# Substitutions in a minibinder against an archaeal N-alpha-acetyltransferase

The target is an archaeal N-alpha-acetyltransferase, or possibly one domain of it. The site considered here spans helices, strands and loops, with a mix of charged and hydrophobic side chains.

Target sequence: MMCSQEYIRVNERYGFKIREFKPEDLERVIYINRVCLPENYTPRFFMEHYERWPKAFLVAEVDNEVVGYVMCRVELGWGYCRPGLVRKGHIISLAVLEGYRRRGIGRTLMEEALKALSKYYGASEVYLEVRVSNYPAISLYEKLGFSKKRVIKSYYLDGEDAYVMARPLPL

Starting binder, with 64 residues and two helices: QLAKFSNKEYIDEIDTNLRLAKYYAKQAEEEGNSQYKKYYKKYAKNALERAIILAKLLKIKLSQ

Structure prediction before any mutation:
């Protein structure tokens, strides 16, 4: 019998597993956030997303160590993919440690988050902001069916513009 | 399509965003790092704006 952990997805070929974030992961997720991204959040911010949208806060494990995460929320607002008021998933943060990239971890985290946003939270589309210079992330999102919808000028604190990218759900 | 979502769904979303705005405003006040403080102020403002827009839309819906 497997341990009491419930894995959403297992990739045998590349040796990683996807599961829901747990409070015990908090310090590790904060570390990954600081190492990987300039947009850093407090412990309370991460825990808020766990408390409100736990099914769409996922971690990736390699050899029983968390090496990546995706954190989402759900908002009622104007659609990017269709006109009108809709329930939107919002990808707040996605990161994978550099040594573990190019194994499909980031793609798999996103796929499972997108499934969860529609299945558990009724989101009919999902969106995110991404630095216009972040070509690897943009490429990943395009392969997942996102398209550029808007440019937000000077969105980031250093003055860089963001693309808003969105796609309909379900996946 | 204002009628697509129930009055309760509007009210719940308004409440959620007001709680987030208060939370982020408090985090901004307590934060000593200027970069994190700016992020919290931005998140607080955005949450408040969402709540205000939804409240206006609900008012319109209720008047129909």
């Amino acid at each position: 019998m497997m341990c009491s952990q419930e894995y959403i997805r297992v990739n045998e070929r590349y040796g990683f597993k996807i599961r829901e974030f747990k409070p015990e992961d908090l310090e590790r997720v904060i570390y990954i956030n600081r190492v990987c991204l300039p947009e850093n959040y407090t412990p309370r911010f991460f825990m808020e997303h766990y408390e409100r949208w736990p099914k769409a806060f996922l971690v990736a494990e390699v050899d029983n160590e968390v090496v990546g995460y995706v954190m989402c929320r759900v908002e009622l607002g104007w659609g990017y993919c269709r006109p009108g008021l809709v329930r939107k998933g919002h990808i707040i943060s996605l990161a994978v440690l550099e040594g573990y990239r190019r194994r499909g971890i980031g793609r798999t985290l996103m796929e499972e988050a997108l499934k969860a946003l529609s299945k558990y939270y009724g989101a009919s589309e999902v969106y995110l902001e991404v630095r216009v210079s972040n070509y690897p992330a943009i490429s990943l999102y395009e392969k997942l069916g996102f398209s550029k919808k808007r440019v937000i000028k000077s969105y980031y604190l250093d003055g860089e513009d963001a693309y808003v990218m969105a796609r309909p759900l379900p996946l | 399509q204002l009628a697509k979502f129930s009055n309760k769904e509007y009210i719940d979303e308004i409440d959620t965003n007001l709680r987030l705005a208060k939370y982020y405003a408090k985090q901004a006040e307590e934060e000593g790092n200027s970069q994190y403080k700016k992020y919290y102020k931005k998140y607080a403002k955005n949450a408040l704006e969402r709540a205000i827009i939804l409240a206006k839309l609900l008012k319109i819906k209720l008047s129909q």

All structures and outcomes here are predictions, and none has been checked by experiment. Each candidate is made from and compared with the parent, the best design so far. Residues belong to the binder unless marked as the target's.

## The binder's N-terminal loop and helices

The first candidate is p.Tyr10Glu/p.Tyr36Phe, one substitution in each helix. The starting design cannot be placed reliably on the target, so its contacts are unknown. Compared with the parent, the pair is predicted to reduce affinity. Its own placement is also uncertain, leaving the result unexplained.

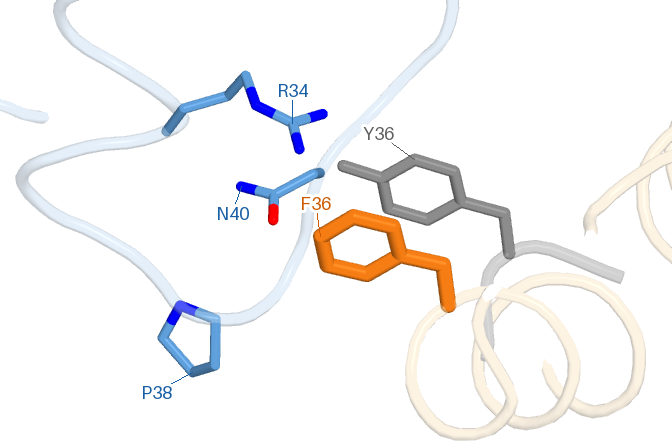
Binder p.Tyr36Phe (old side chain gray, new orange) with target Arg34, Pro38 and Asn40 (blue). The close-ups each come from a single predicted structure, whose polar contacts are dashed; a bond that most other predictions lack is treated as absent in the text.

Next, p.Phe5Pro/p.Tyr23Phe/p.Lys42Arg/p.Leu57Val alters the loop and both helices. In terms of binding, it presumably makes the design inferior to the parent. No dependable pose emerges to show which substitution matters.

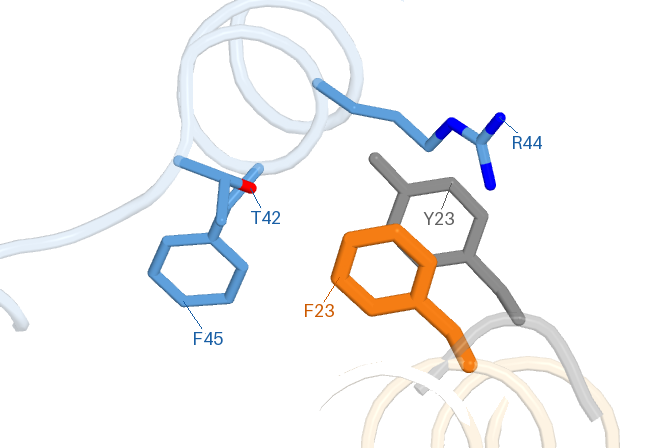
Binder p.Tyr23Phe with target Thr42, Arg44 and Phe45.

The pair p.Lys4Ser/p.Tyr43Trp removes a loop charge and enlarges a ring on helix 2. It is computed to be unfavorable for binding, again without contacts to interpret.

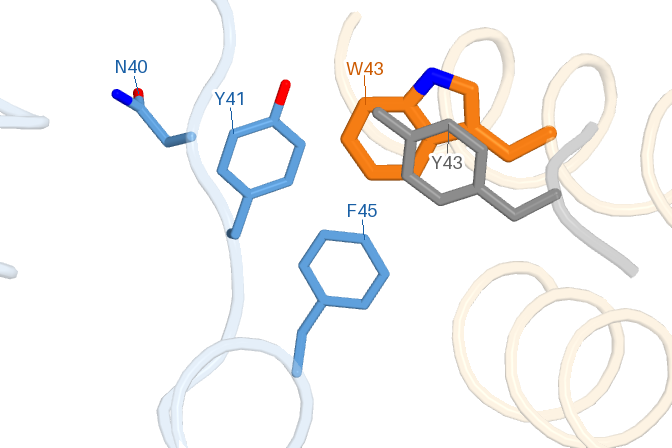
Binder p.Tyr43Trp with target Asn40, Tyr41 and Phe45.

In p.Phe5Ser/p.Tyr43Arg, polar side chains replace aromatics in the loop and helix 2. Modelled with the target, this candidate is seemingly a weaker binder. Its placement remains unresolved.

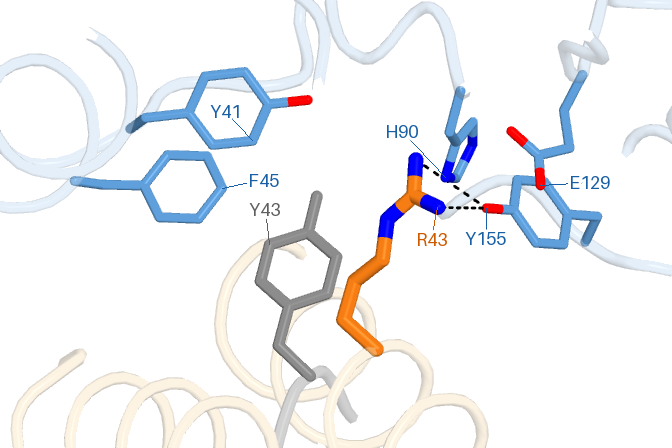
Binder p.Tyr43Arg with target Tyr41, Phe45, His90, Glu129 and Tyr155.

Still on the starting design, p.Glu13Ser shortens and neutralizes a helix 1 side chain. Judged against the parent, it confers greatly improved predicted binding and is carried forward. The complex now has a defined pose, in which Ser13 rests against target Leu76 and hydrogen-bonds to its backbone. Serine probably allows a close approach to this strand that the longer, charged glutamate obstructs.

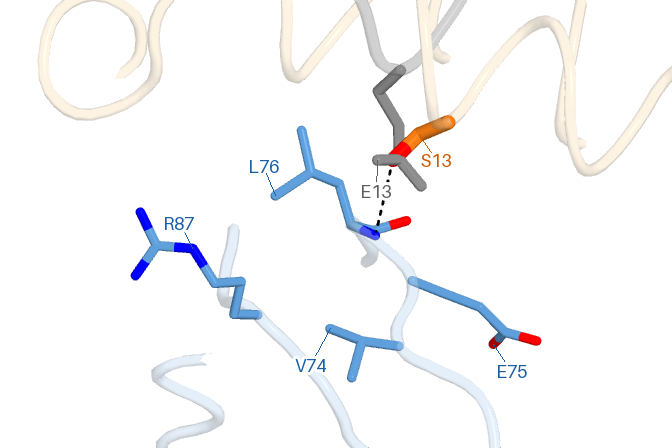
Binder p.Glu13Ser with target Val74, Glu75, Leu76 and Arg87.

## The target's helices and Tyr155 loop

In p.Lys26Glu/p.Tyr39Arg, the outgoing Lys26 on helix 1 lies near the like-charged target Arg44, while Tyr39 on helix 2 contacts target Ser154 and Leu157. The predicted verdict is an improved binder, which becomes the parent. Glu26 has no lasting contact. Arg39 keeps the tyrosine's partners, reaches target Tyr156 and hydrogen-bonds to the backbone of target Ser154, and Tyr43 gains packing against target Tyr155. Relieved repulsion, a better hold on the loop, or both may be responsible.

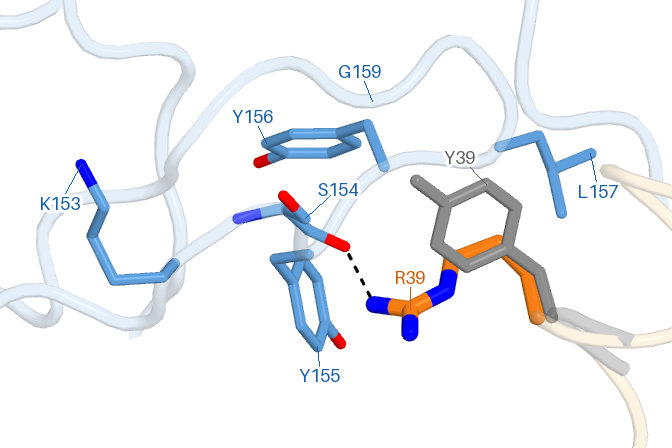
Binder p.Tyr39Arg with target Ser154, Tyr155, Tyr156 and Leu157.

The candidate p.Arg19Glu/p.Tyr43Arg replaces a helix 1 arginine near target Arg52, and a tyrosine that lies against target Tyr155 and Leu157 while hydrogen-bonding to the former's backbone. It is predicted to reduce affinity relative to the parent. Glu19 merely exchanges one like-charged neighbor for another, target Glu48, and Arg43 keeps the hydrogen bond but loses the packing. Either could contribute.

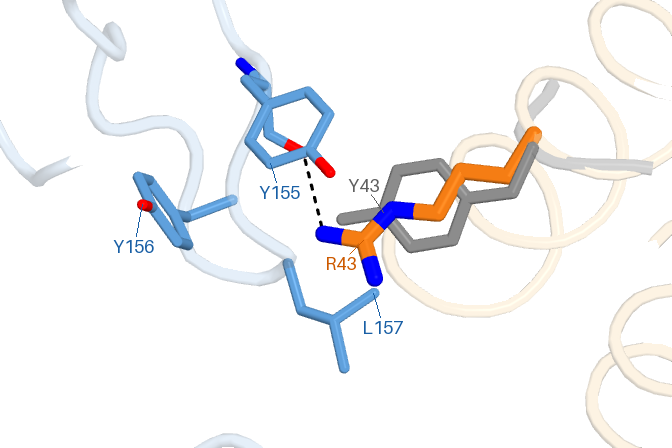
Binder p.Tyr43Arg with target Tyr155, Tyr156 and Leu157.

## The target's strands around Leu76 and Leu85

Next comes p.Phe5Trp/p.Ser13Ile/p.Glu26Asp/p.Ile53Tyr. Phe5 nestles among target Leu76, Leu85, Val86 and Arg87, Ser13 bonds to target Leu76, Glu26 is free, and Ile53 on helix 2 grazes target Trp78. The set presumably makes binding far inferior to the parent's. The binder can no longer be placed reliably. Added bulk and loss of the serine hydroxyl are plausible causes, though neither is isolated.

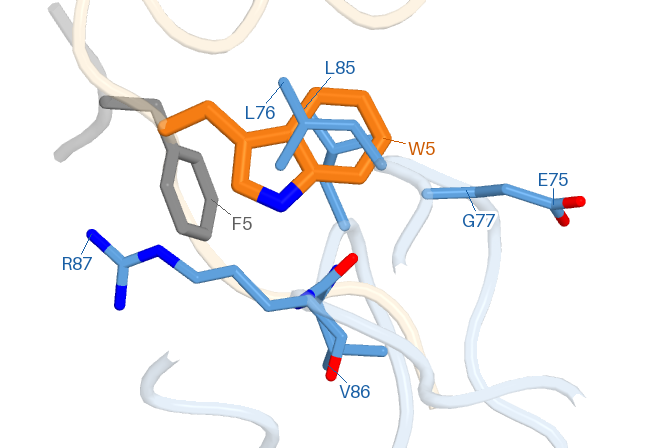
Binder p.Phe5Trp, laid onto the parent's pose, with target Leu76, Leu85, Val86 and Arg87.

The pair p.Phe5Tyr/p.Tyr43Phe adds a hydroxyl to the ring on the target's strands and removes the one bonded to target Tyr155. It is computed to be unfavorable for binding. Tyr5 keeps its neighbors and adds a hydrogen bond to the backbone of target Leu85. Phe43 still touches target Tyr155 but loses the hydrogen bond and the contact with target Leu157, which may outweigh that addition.

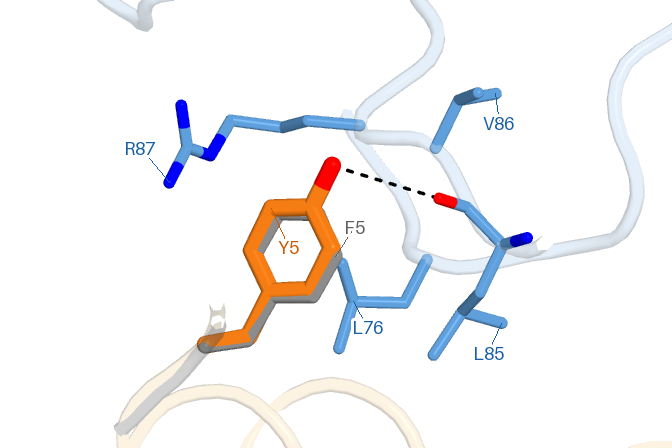
Binder p.Phe5Tyr with target Leu76, Leu85, Val86 and Arg87.

In p.Tyr10Phe/p.Asp15Glu, both on helix 1, the original tyrosine sits against target Leu76 and Leu85, and the aspartate brushes target Arg52. The modelled candidate is seemingly no different as a binder and is not kept. Phe10 contacts the same leucines, suggesting that the hydroxyl is dispensable, while Glu15 finds no stable partner.

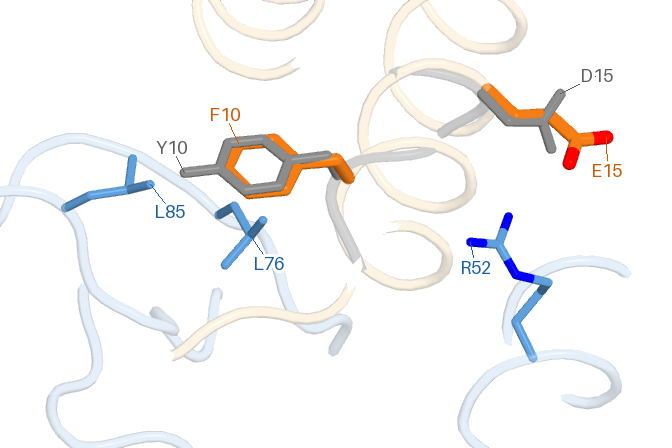
Binder p.Tyr10Phe/p.Asp15Glu with target Arg52, Leu76 and Leu85.

## Binder helix 2 and target Leu157

The candidate p.Arg39Trp/p.Leu54Lys replaces the arginine bonded to target Ser154 and a leucine resting on target Leu76. Against the parent, it confers sharply diminished predicted binding, and the pose becomes uncertain. Tryptophan may fit the loop poorly, or lysine may bring a charge onto a hydrophobic patch.

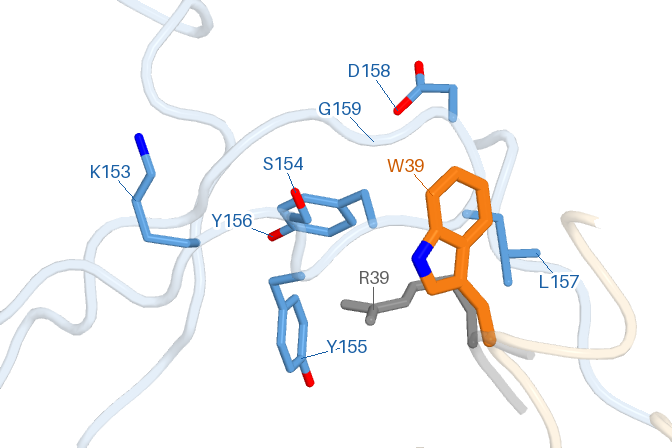
Binder p.Arg39Trp with the target loop from Lys153 to Gly159.

On its own, p.Tyr40Met swaps a ring lying against target Leu157 for a flexible chain. The predicted verdict is a severely impaired binder. Met40 makes no persistent contact. Tyr23 also loses its hydrogen bond to the backbone of target Thr42, Tyr43 its contact with target Leu157, and Leu57 its contact with target Leu85. Such scattered losses suggest that Tyr40 helps orient the whole binder.

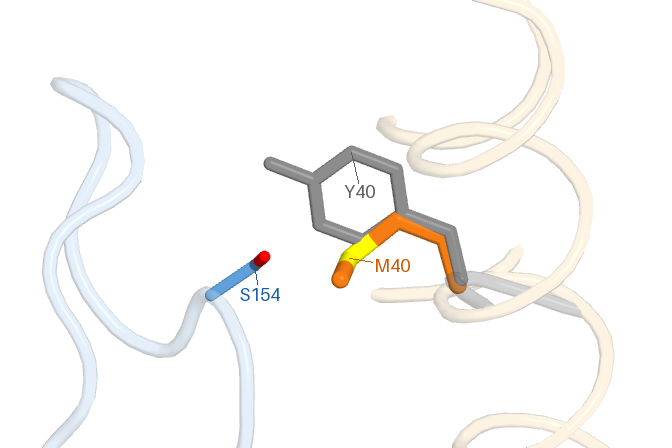
Binder p.Tyr40Met, with the parent laid onto the new pose, and target Ser154.

The substitution p.Gln35Arg replaces a glutamine hydrogen-bonded to the backbone of target Leu157 and Asp158. It is predicted to preserve affinity, and the parent stays. Arg35 only skims those residues, so the glutamine's bonds probably add little.

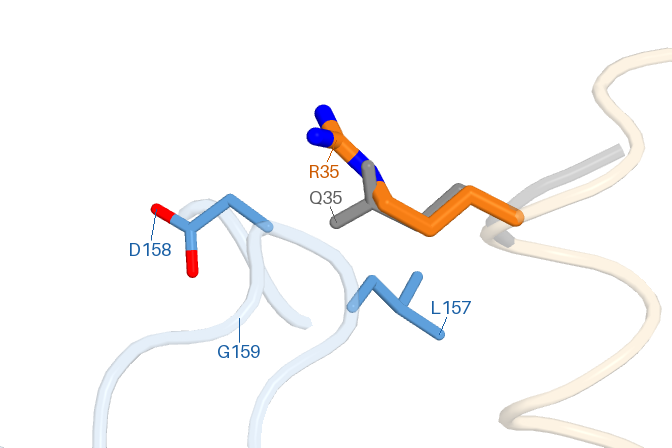
Binder p.Gln35Arg with target Leu157, Asp158 and Gly159.

## Binder helix 1 and the N-terminus

In p.Gln1Asp/p.Tyr10Phe/p.Asn17Phe/p.Arg19Phe, the outgoing Gln1 bonds to the backbone of target Leu85, Tyr10 touches target Leu76 and Leu85, Asn17 lacks a regular partner, and Arg19 lies near target Arg52. The set presumably makes binding superior to the parent's and is carried forward. Asp1 loses the bond, Phe10 keeps both leucines, Phe17 meets target Glu75, and Phe19 lies against target Phe45 and Glu48. On helix 2, Arg50 gains a salt bridge to target Glu75 and a hydrogen bond to target Tyr127, though it also nears the like-charged target Lys88. New packing and a neutral residue between opposite target charges may help, but no single substitution can take the credit.

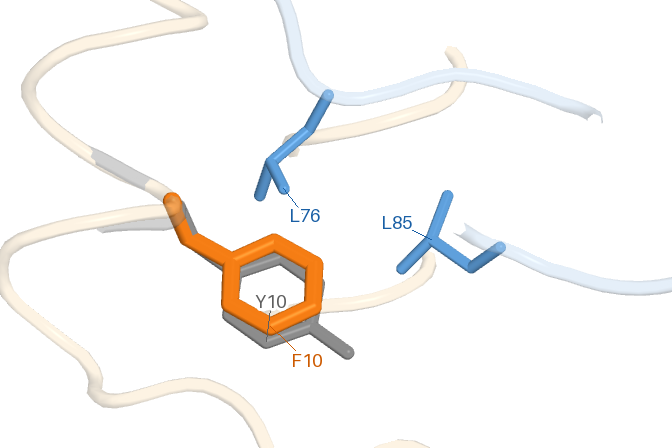
Binder p.Tyr10Phe with target Leu76 and Leu85.

The pair p.Gln27Asp/p.Tyr40Val changes a helix 1 glutamine that brushes target Thr42 and the tyrosine on target Leu157. It is expected to be unfavorable for binding. Asp27 has no lasting contact. Val40 still reaches target Leu157, but Arg39 loses its bond to the backbone of target Ser154, again suggesting that Tyr40 supports other contacts.

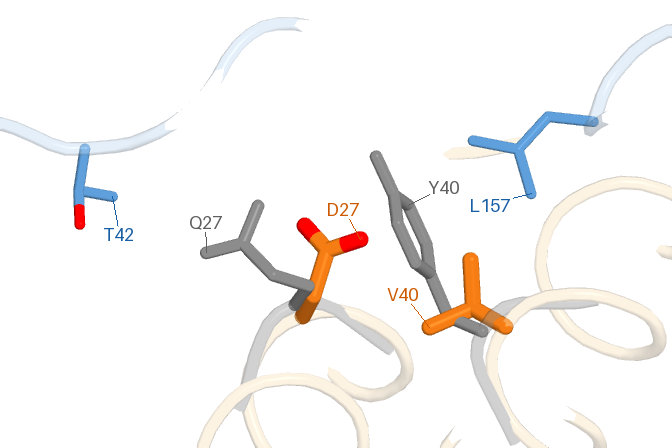
Binder p.Gln27Asp/p.Tyr40Val with target Thr42 and Leu157.

Alone, p.Gln27Val replaces the same glutamine beside target Thr42. In the modelled complex it seemingly binds no differently, and it is not kept. Val27 makes no stable contact, so this position appears peripheral, which points to position 40 in the preceding result.

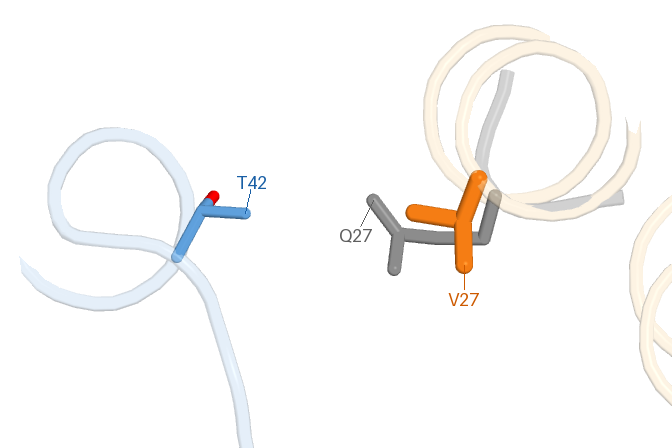
Binder p.Gln27Val with target Thr42.

The substitution p.Lys4Asn removes a positive loop charge near target Arg82. Judged against the parent, it confers essentially no change in predicted binding and is not adopted. Asn4 forms a backbone hydrogen bond with target Arg87, and Gln35 gains a bond to the backbone of target Leu157. The contacts do not explain why no benefit follows.

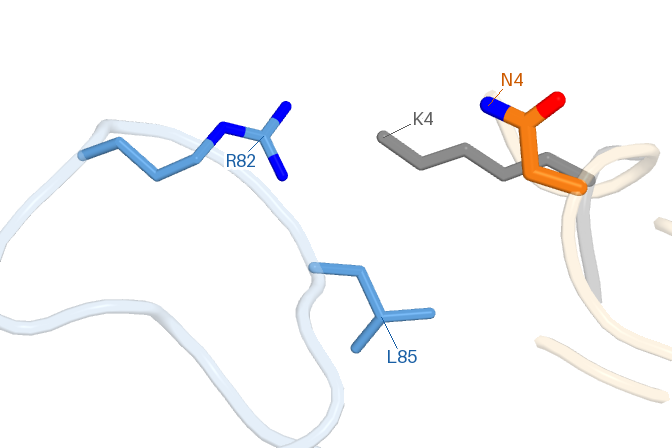
Binder p.Lys4Asn with target Arg82 and Leu85.

## The whole interface

The best design is predicted to bind far better than the start and carries p.Gln1Asp/p.Tyr10Phe/p.Glu13Ser/p.Asn17Phe/p.Arg19Phe/p.Lys26Glu/p.Tyr39Arg.

Final sequence: DLAKFSNKEFIDSIDTFLFLAKYYAEQAEEEGNSQYKKRYKKYAKNALERAIILAKLLKIKLSQ

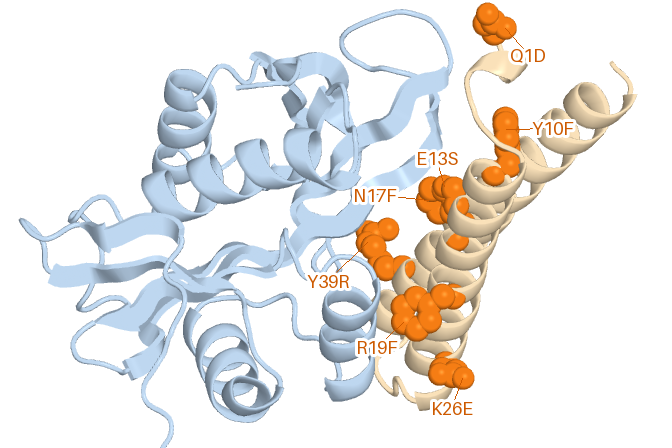
The final complex, with the target pale blue, the binder pale orange and side chains that differ from the start as orange spheres.

At the target's strands, the predictions favor a small hydrogen-bonding residue at binder position 13, the only gain traced to a single substitution. Hydrophobic Phe5, Phe10, Leu54 and Leu57 cover the patch around target Leu76 and Leu85, while Glu9 and Arg50 form salt bridges with target Arg87 and Glu75, respectively. Along helix 1, Phe17 meets target Glu75, and Phe19, Leu20 and Tyr23 offer nonpolar surface to target Phe45.

At the target's Tyr155 loop, the predictions favor Arg39 and Tyr43, which combine packing with hydrogen bonds to the backbone, and Tyr40 against target Leu157. Binder positions 4, 15, 27 and 35 appear more tolerant. The predictions argue against glutamate at 13 and methionine at 40. Less certainly, since the substitutions come in groups, they disfavor bulk at 13, tryptophan at 39, valine at 40, replacing Tyr43, a charge at 54, and like charges facing target Arg44, Glu48 or Arg52.